# Mutating a nanobody against glycerol dehydrogenase

Target, glycerol dehydrogenase: MSGIGFESGGLAAAHAVHDGLTRVEPTHDATHGEKVNVGTLTQLVLEGRDTDAIHDIVDLSVDLGLPVTLADIGLTDPTDEQLRTIGEAACEPQETIHNEPFEVTPEAVQDALVTADELARERRTTRKKE

Starting nanobody, numbered sequentially along the chain: QVQLVESGGGLVQAGGSLRLSCVVSGSVGIIFSMGWYRQAPGKQRELVAAITYVGRTTYVDSVKGRFTISKDNAKKTVYLQMNSLKPEDTADYFCNLRAAGRGYLNVWGQGTQVTVSS

Predicted structure:
């Protein structure tokens, strides 16, 4: 029906997180779409979606060959400084994350990013055990 | 509204042990992390230990091997087992919660005093 306008409005935090991820060198070789997928998982966590919904998106991403963890996009064992750089960049005044219906701080992005990473790692492990 | 209630502080002789508890009351979404911070008189608040959603722990170097953070998800409670206490561990200990809720939640408890006498 009217899908043309959803992408920008529906991925406000995901795109901002992608922009933040571009600021740390280890993610350089990951594509735009790969970083946006990690950003999307981060947005779902930040928005407080339940764990089952997040697991469904992780499962779909894995089935499609999309990255779900920070290590999948080159950022293995991120330092506190790297996480701070991502969070601060994602929250720059021009970023679309400020279209979220609540205030988003760099700390919130950092926490959501780490939690999304942990959820994805946990889910990928438990799913393989059947 | 979310509240954190700490307990378990008190006066103990050097070499002794205490176990701090922090109970989360109210409704929260995904808990990103919980942790214990401490603040001695005239000092800034510092991280002591934290535990993440999956149970990964972090400790300040000065307490490694002596303190253990753990959680009980069913009771919405985080614990800090403090062994081999030293006078320099004397401080107010504060519980911290970072979680999803109505937006991002960063909640602090009121603190519990730990005093270690020599």
């Amino acid at each position: 029906m009217s899908g043309i306008g959803f992408e920008s409005g529906g991925l406000a935090a995901a795109h901002a997180v992608h922009d933040g991820l571009t600021r740390v060198e280890p993610t350089h070789d990951a594509t735009h779409g790969e970083k946006v997928n990690v950003g999307t998982l981060t947005q779902l966590v930040l928005e407080g979606r339940d764990t089952d919904a997040i697991h469904d998106i992780v499962d779909l991403s894995v089935d499609l060959g999309l990255p779900v963890t920070l290590a999948d996009i080159g950022l293995t064992d991120p330092t506190d400084e790297q996480l701070r750089t991502i969070g601060e960049a994602a929250c720059e005044p021009q970023e679309t994350i400020h279209n979220e219906p609540f205030e988003v701080t760099p700390e919130a992005v950092q926490d959501a990013l780490v939690t999304a990473d942990e959820l994805a790692r946990e889910r990928r492990t438990t799913r393989k055990k059947e | 509204q979310v509240q954190l209630v700490e307990s378990g502080g008190g006066l103990v002789q050097a070499g002794g042990s205490l176990r701090l508890s922090c109970v989360v009351s109210g409704s929260v979404g995904i808990i990103f992390s919980m942790g214990w911070y401490r603040q001695a008189p005239g000092k800034q608040r510092e991280l002591v230990a934290a535990i993440t959603y999956v149970g990964r722990t972090t400790y300040v170097d000065s307490v490694k091997g002596r303190f253990t953070i753990s959680k009980d998800n069913a009771k919405k409670t985080v614990y800090l087992q403090m062994n081999s206490l030293k006078p320099e561990d004397t401080a107010d200990y504060f519980c911290n919660l970072r979680a999803a809720g109505r937006g991002y939640l960063n909640v602090w408890g009121q603190g519990t005093q730990v005093t270690v006498s020599s």

Every structure and binding outcome here came from computational prediction, not from measurement.

## CDR3 and CDR1 around target D111

Round 1 made Y104M in CDR3, which greatly reduced predicted binding relative to the starting design, the initial reference. The tyrosine had packed against target E107, A108 and D111 and hydrogen-bonded to D111. Methionine kept A108 but otherwise lay against target V45 and L46, while binder T52 lost its hold on target E118. New contacts from binder R102 and G103 evidently did not compensate, suggesting that a flexible, nonpolar chain was a poor substitute for the phenol.

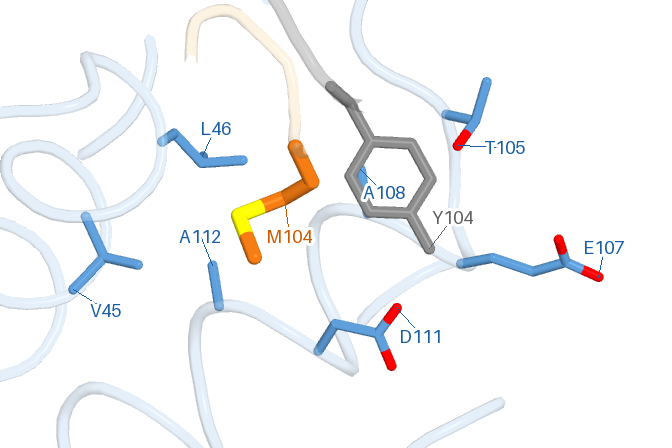
Y104M near target V45, L46, E107, A108 and D111, with the old side chain gray, the new one orange and target residues blue. These views use one predicted model apiece and draw its polar contacts as dashes; only those that persist from model to model count as bonds in the text.

Round 2 combined T52V in CDR2 with G103D and Y104F in CDR3, and the variant showed far poorer predicted binding. No reliable pose emerged, so its contacts could not be read. The mutations removed the hydroxyls that had bonded to target E118 and D111 and added an acid near an acidic surface. Any of these could have contributed.

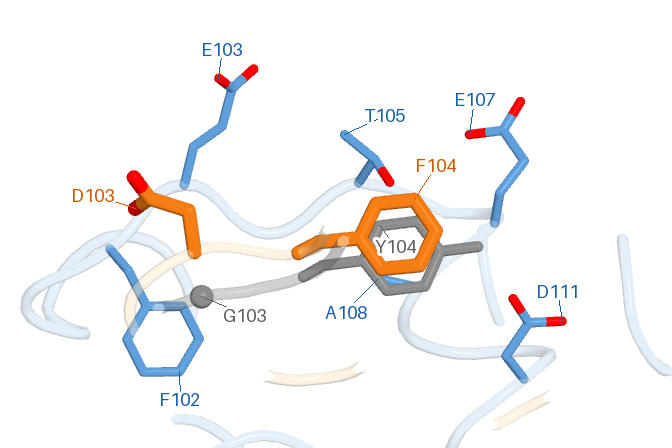
Y104F and G103D with target F102, E103, E107, A108 and D111.

Round 3 tried F32H in CDR1, and predicted binding went up. Phenylalanine had packed against target V45, D111 and T115. Histidine packed against D111 and A112 and formed a hydrogen bond to T115. A smaller ring with polar nitrogens probably suited this partly polar stretch of helix, even though binder Y53 and R98 each gave up some packing. This variant became the reference.

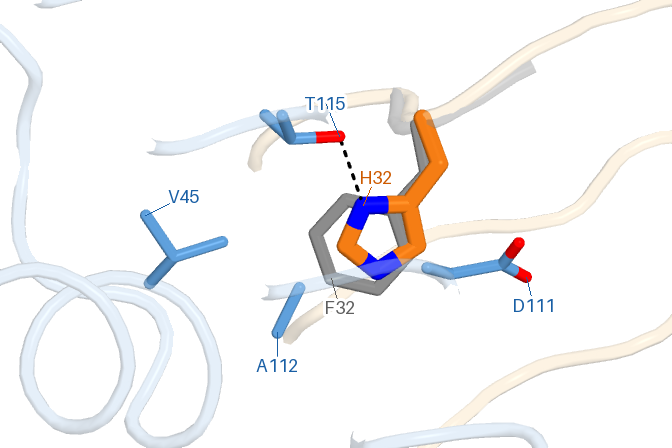
F32H beside target V45, D111, A112 and T115.

In round 4, Y104G seemed unfavorable to predicted binding. Without a side chain, the position had no stable contact with the target, forfeiting both the packing and the D111 hydrogen bond. Binder R102 picked up a backbone hydrogen bond to target L46 and packing against target F102, apparently too little to replace the tyrosine.

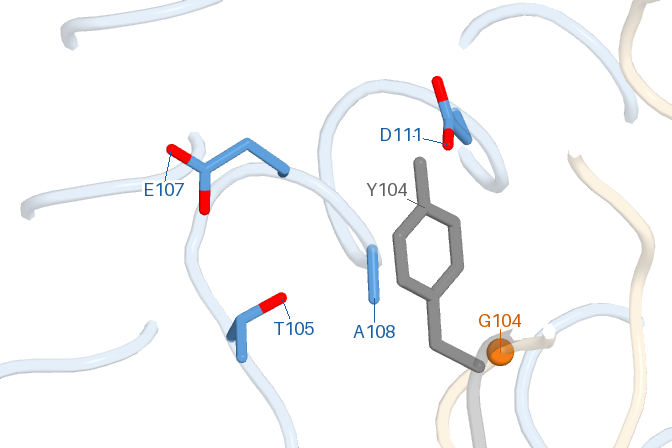
Y104G with target T105, E107, A108 and D111.

## The target helix from E107 to E122

Round 5 placed V54K in CDR2, which did essentially nothing to predicted binding. Valine had rested against target E118 and E122. Lysine kept the E118 packing and added a backbone hydrogen bond there, but formed no salt bridge with either acid. Binder Y53 gained hydrogen bonds to both glutamates while T52 lost packing, so gains and losses may have canceled. The reference kept V54.

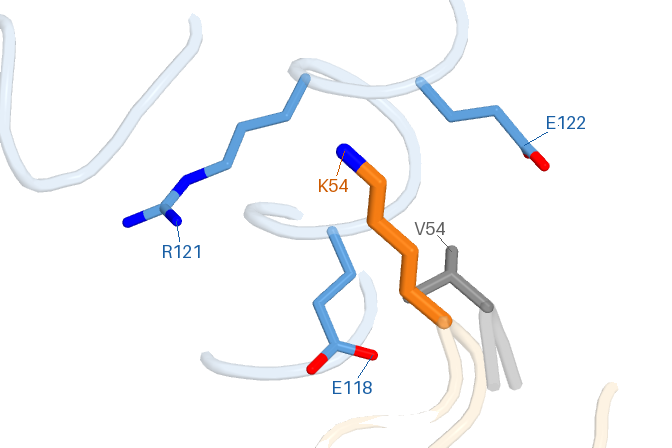
V54K near target E118, R121 and E122.

The H32L variant of round 6 showed poorer predicted binding. Leucine packed against target D111 and T115, but it lost the A112 contact and could not hydrogen-bond to T115. Binder I30 also came away from target T51. Like the comparison with phenylalanine, this suggested that position 32 benefited from a well-placed polar group.

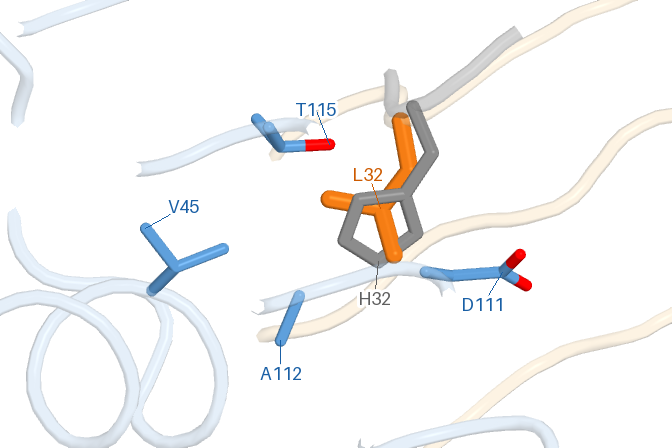
H32L beside target V45, D111, A112 and T115.

Round 7 tested Y104F alone, and predicted binding fell sharply. The ring still lay against target A108 and D111, but the D111 hydrogen bond and the E107 packing were gone. Since the two side chains differ only by a hydroxyl, this was the clearest evidence that the group mattered, probably as a donor to D111. The contacts did not explain why phenylalanine cost more than glycine had.

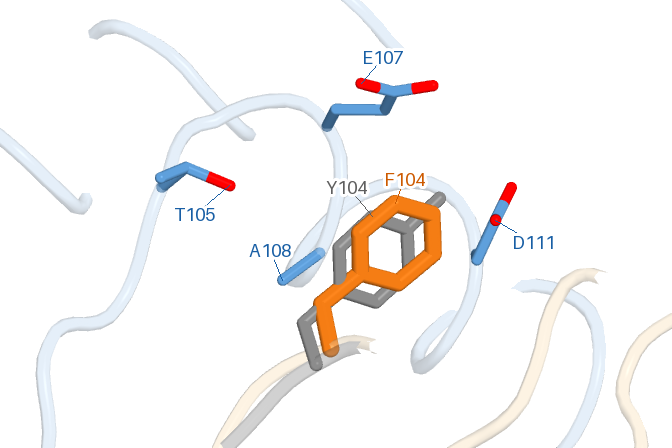
Y104F with target T105, E107, A108 and D111.

## CDR1 near target T51, and neighboring loops

In round 8, the CDR1 mutation I30S seemed strongly unfavorable to predicted binding. Isoleucine had packed against target T51, whereas serine only grazed target R49. Losing a bulky hydrophobic side chain may have left this part of the interface poorly filled, although one missing contact hardly accounted for so large a drop.

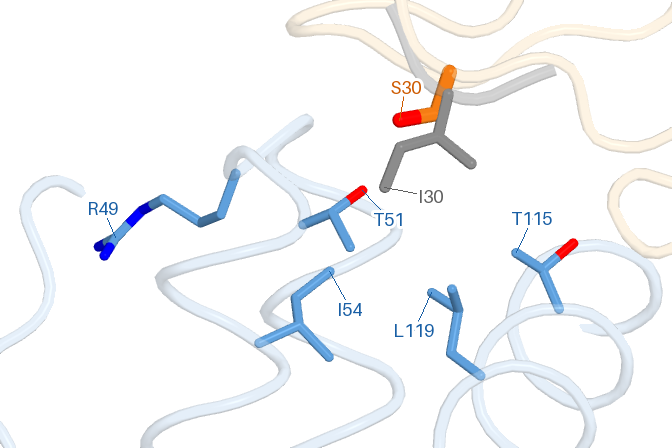
I30S among target R49, T51, I54, T115 and L119.

Round 9 made T52D in CDR2, with essentially no effect on predicted binding. Threonine had packed against target E118 and hydrogen-bonded to it, while aspartate put a like charge nearby instead. That would usually be costly, but new packing of binder H32 on target T115 and binder Y53 on E118 may have offset it. T52 stayed in the reference.

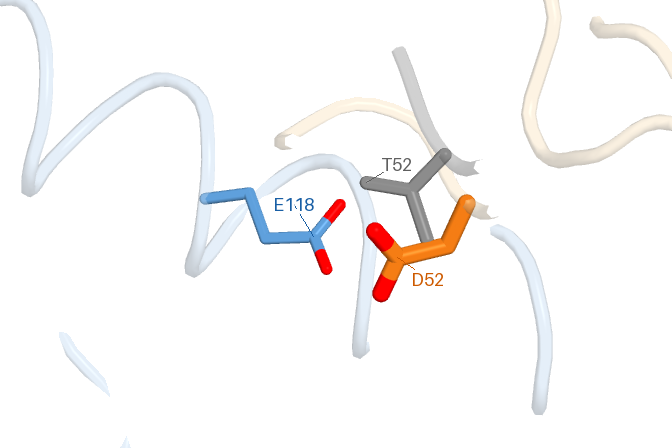
T52D next to target E118.

Round 10 brought together I30T in CDR1 and G101T and R102K in CDR3, and this variant showed poorer predicted binding. T30 only brushed target T51, where isoleucine had packed. Binder T101 remained marginal, like the glycine before it, and binder K102 settled against target F102. The loss at position 30 echoed round 8, but the three effects could not be separated.

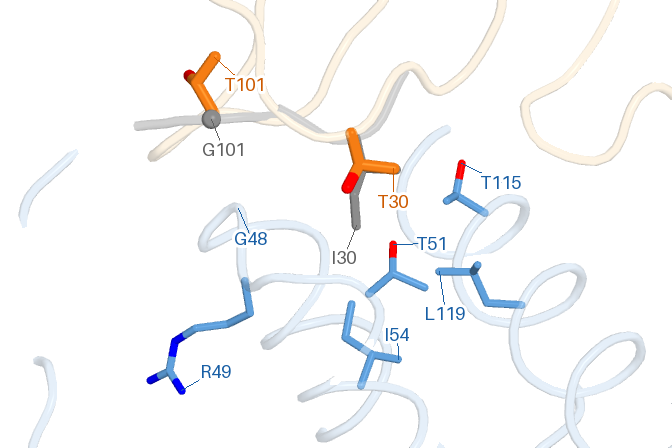
I30T and G101T with target G48, R49, T51, I54, T115 and L119.

## CDR2 near target L119 and E122, with CDR1 and CDR3

Round 11 tried Y53H in CDR2, and predicted binding moved neither up nor down. Histidine packed against target L119 just as tyrosine had, which suggested that this contact did not need the larger ring or its hydroxyl. The mutation was not carried forward.

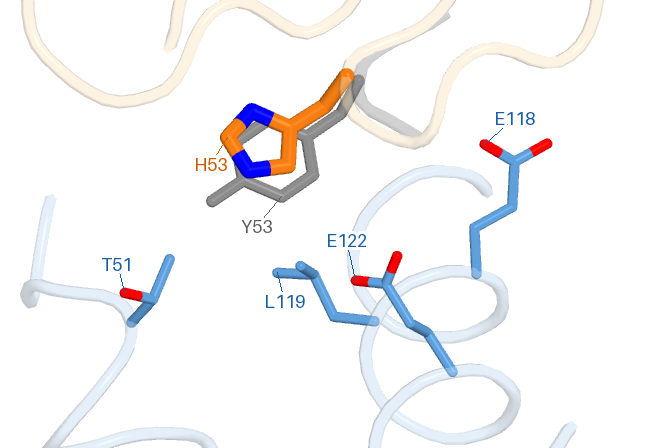
Y53H near target T51, E118, L119 and E122.

In round 12, H32R, Y53F and A100V together seemed highly unfavorable to predicted binding. The complex could not be modelled with confidence. In the reference, H32 had bonded to target T115, Y53 had rested on target L119, and A100 in CDR3 had packed against target V45. Larger side chains at 32 or 100 might have crowded the interface, but without a pose that remained a guess.

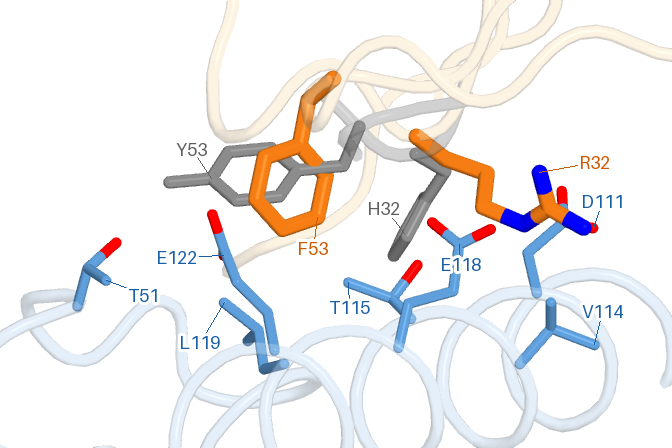
H32R and Y53F with target T51, D111, T115, E118, L119 and E122.

Round 13 combined H32L, V54E and G103E, which greatly reduced predicted binding. Leucine again lacked the hydrogen bond to target T115. Binder E54 made a backbone hydrogen bond to target E118 but brought its own negative charge close to it, and binder E103 packed against target F102. Binder I30, T52 and Y104 all lost some packing. H32L had already been unfavorable alone, and how the two acids shared the further drop was unclear.

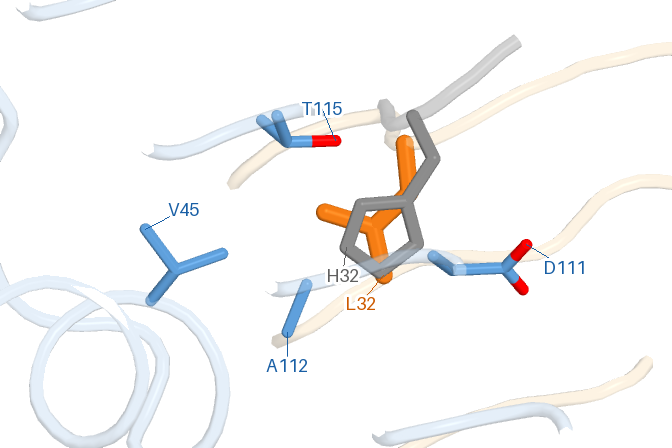
H32L with target V45, D111, A112 and T115.

The round 14 variant, carrying H32Y, V54H and G101Y, showed far poorer predicted binding. Y32 packed broadly against target V45, D111, A112 and T115, but without the T115 hydrogen bond. H54 hydrogen-bonded to target E118 through its backbone and also to E122, while binder Y101 found no lasting partner. The added contacts did not explain the result, and no single mutation could be blamed.

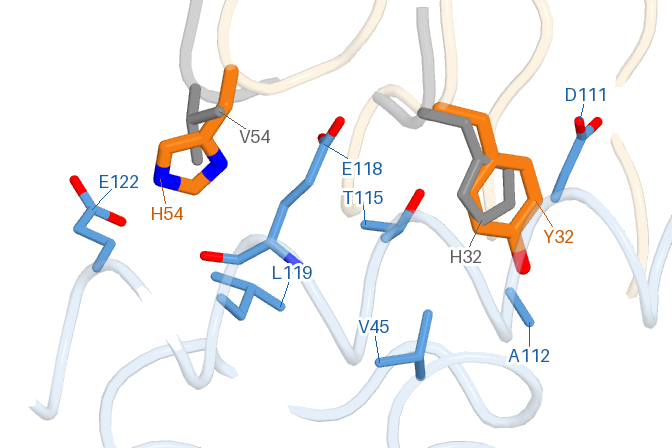
H32Y and V54H along target V45, D111, A112, T115, E118, L119 and E122.

Round 15 made Y53L, and predicted binding rose. Leucine kept the packing against target L119, and the other changes appeared elsewhere: binder I30 traded target T51 for V45 and G48, and binder A100 gained target L46. A compact aliphatic side chain may have matched L119 while letting the neighboring loops settle differently. The shift also showed that I30 did not need T51 in particular. This variant became the reference.

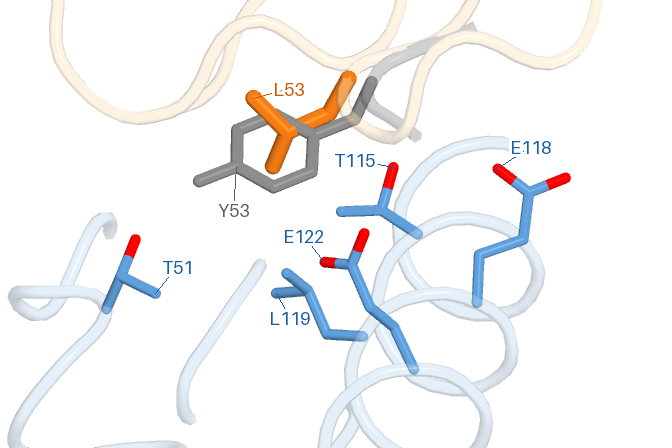
Y53L near target T51, T115, E118, L119 and E122.

In round 16, V54E and G55R in CDR2, together with G103P in CDR3, seemed favorable to predicted binding. E54 kept valine's packing against target E118 and E122, lost L119, and added a backbone hydrogen bond to E118, although its charge sat near E122. Neither R55 nor P103 held a steady contact with the target. Binder H32 gained a hydrogen bond to the backbone of target D111, and binder R102 packed against target E47 and F102, while some CDR1 packing was lost. Proline may have stiffened CDR3, and arginine may have balanced the new acid, but neither was tested alone. All three mutations were kept.

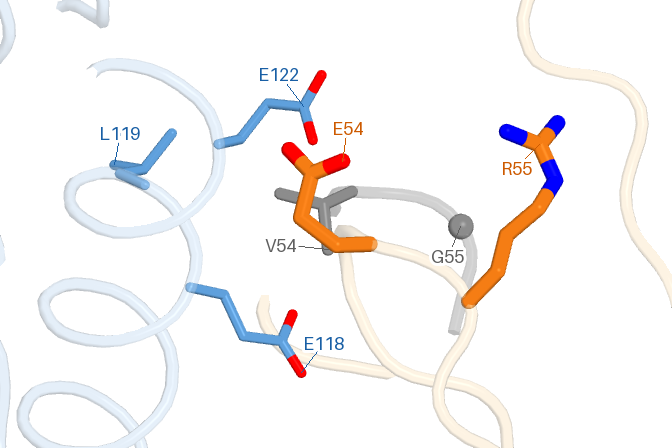
V54E and G55R with target E118, L119 and E122.

## The complex as a whole

The best design came from round 16 and carried F32H, Y53L, V54E, G55R and G103P. Its predicted binding was far better than that of the starting nanobody, and its interface was modelled with confidence.

Its sequence: QVQLVESGGGLVQAGGSLRLSCVVSGSVGIIHSMGWYRQAPGKQRELVAAITLERRTTYVDSVKGRFTISKDNAKKTVYLQMNSLKPEDTADYFCNLRAAGRPYLNVWGQGTQVTVSS

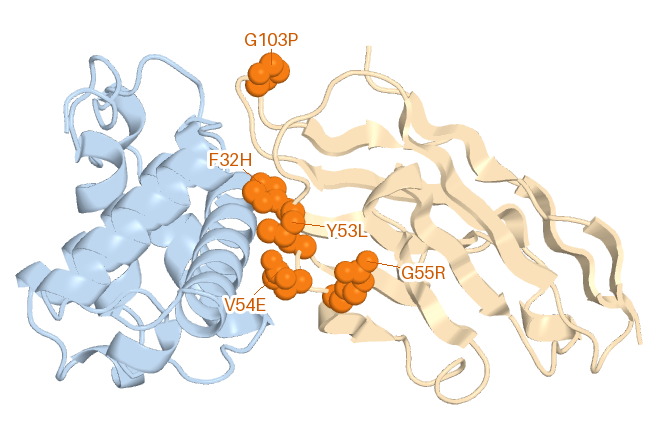
The final complex, with the target pale blue, the binder pale orange and side chains that differ from the start as orange spheres.

## What this target wants from a binder

The predictions favored specific polar partners along the target's acidic helix. Binder position 104 wanted tyrosine, with its ring against target A108 and its hydroxyl bonded to D111. Position 32 did best with histidine, which in the best design bonded to target T115 and the D111 backbone. Binder R98 and R56 formed salt bridges with target D111 and E118, respectively, though neither was mutated to test its worth. Binder R102 ended up paired with target E7.

Among the nonpolar positions, the predictions favored leucine at binder 53, against target L119, and retaining isoleucine at 30, even though I30 had no firm contact in the final model. Binder A100 packed against target V45 but was never varied alone. Positions 52 and 54 were more forgiving, accepting aspartate and lysine, respectively, with little change. The hydrogen bond from position 54 to E118 came from the backbone and appeared with several different side chains.

The predictions argued against replacing Y104, even with phenylalanine, putting a purely hydrophobic residue at 32, or shrinking I30 to a small polar one. Extra contacts alone were a poor guide, since several variants gained them and still fell in predicted binding.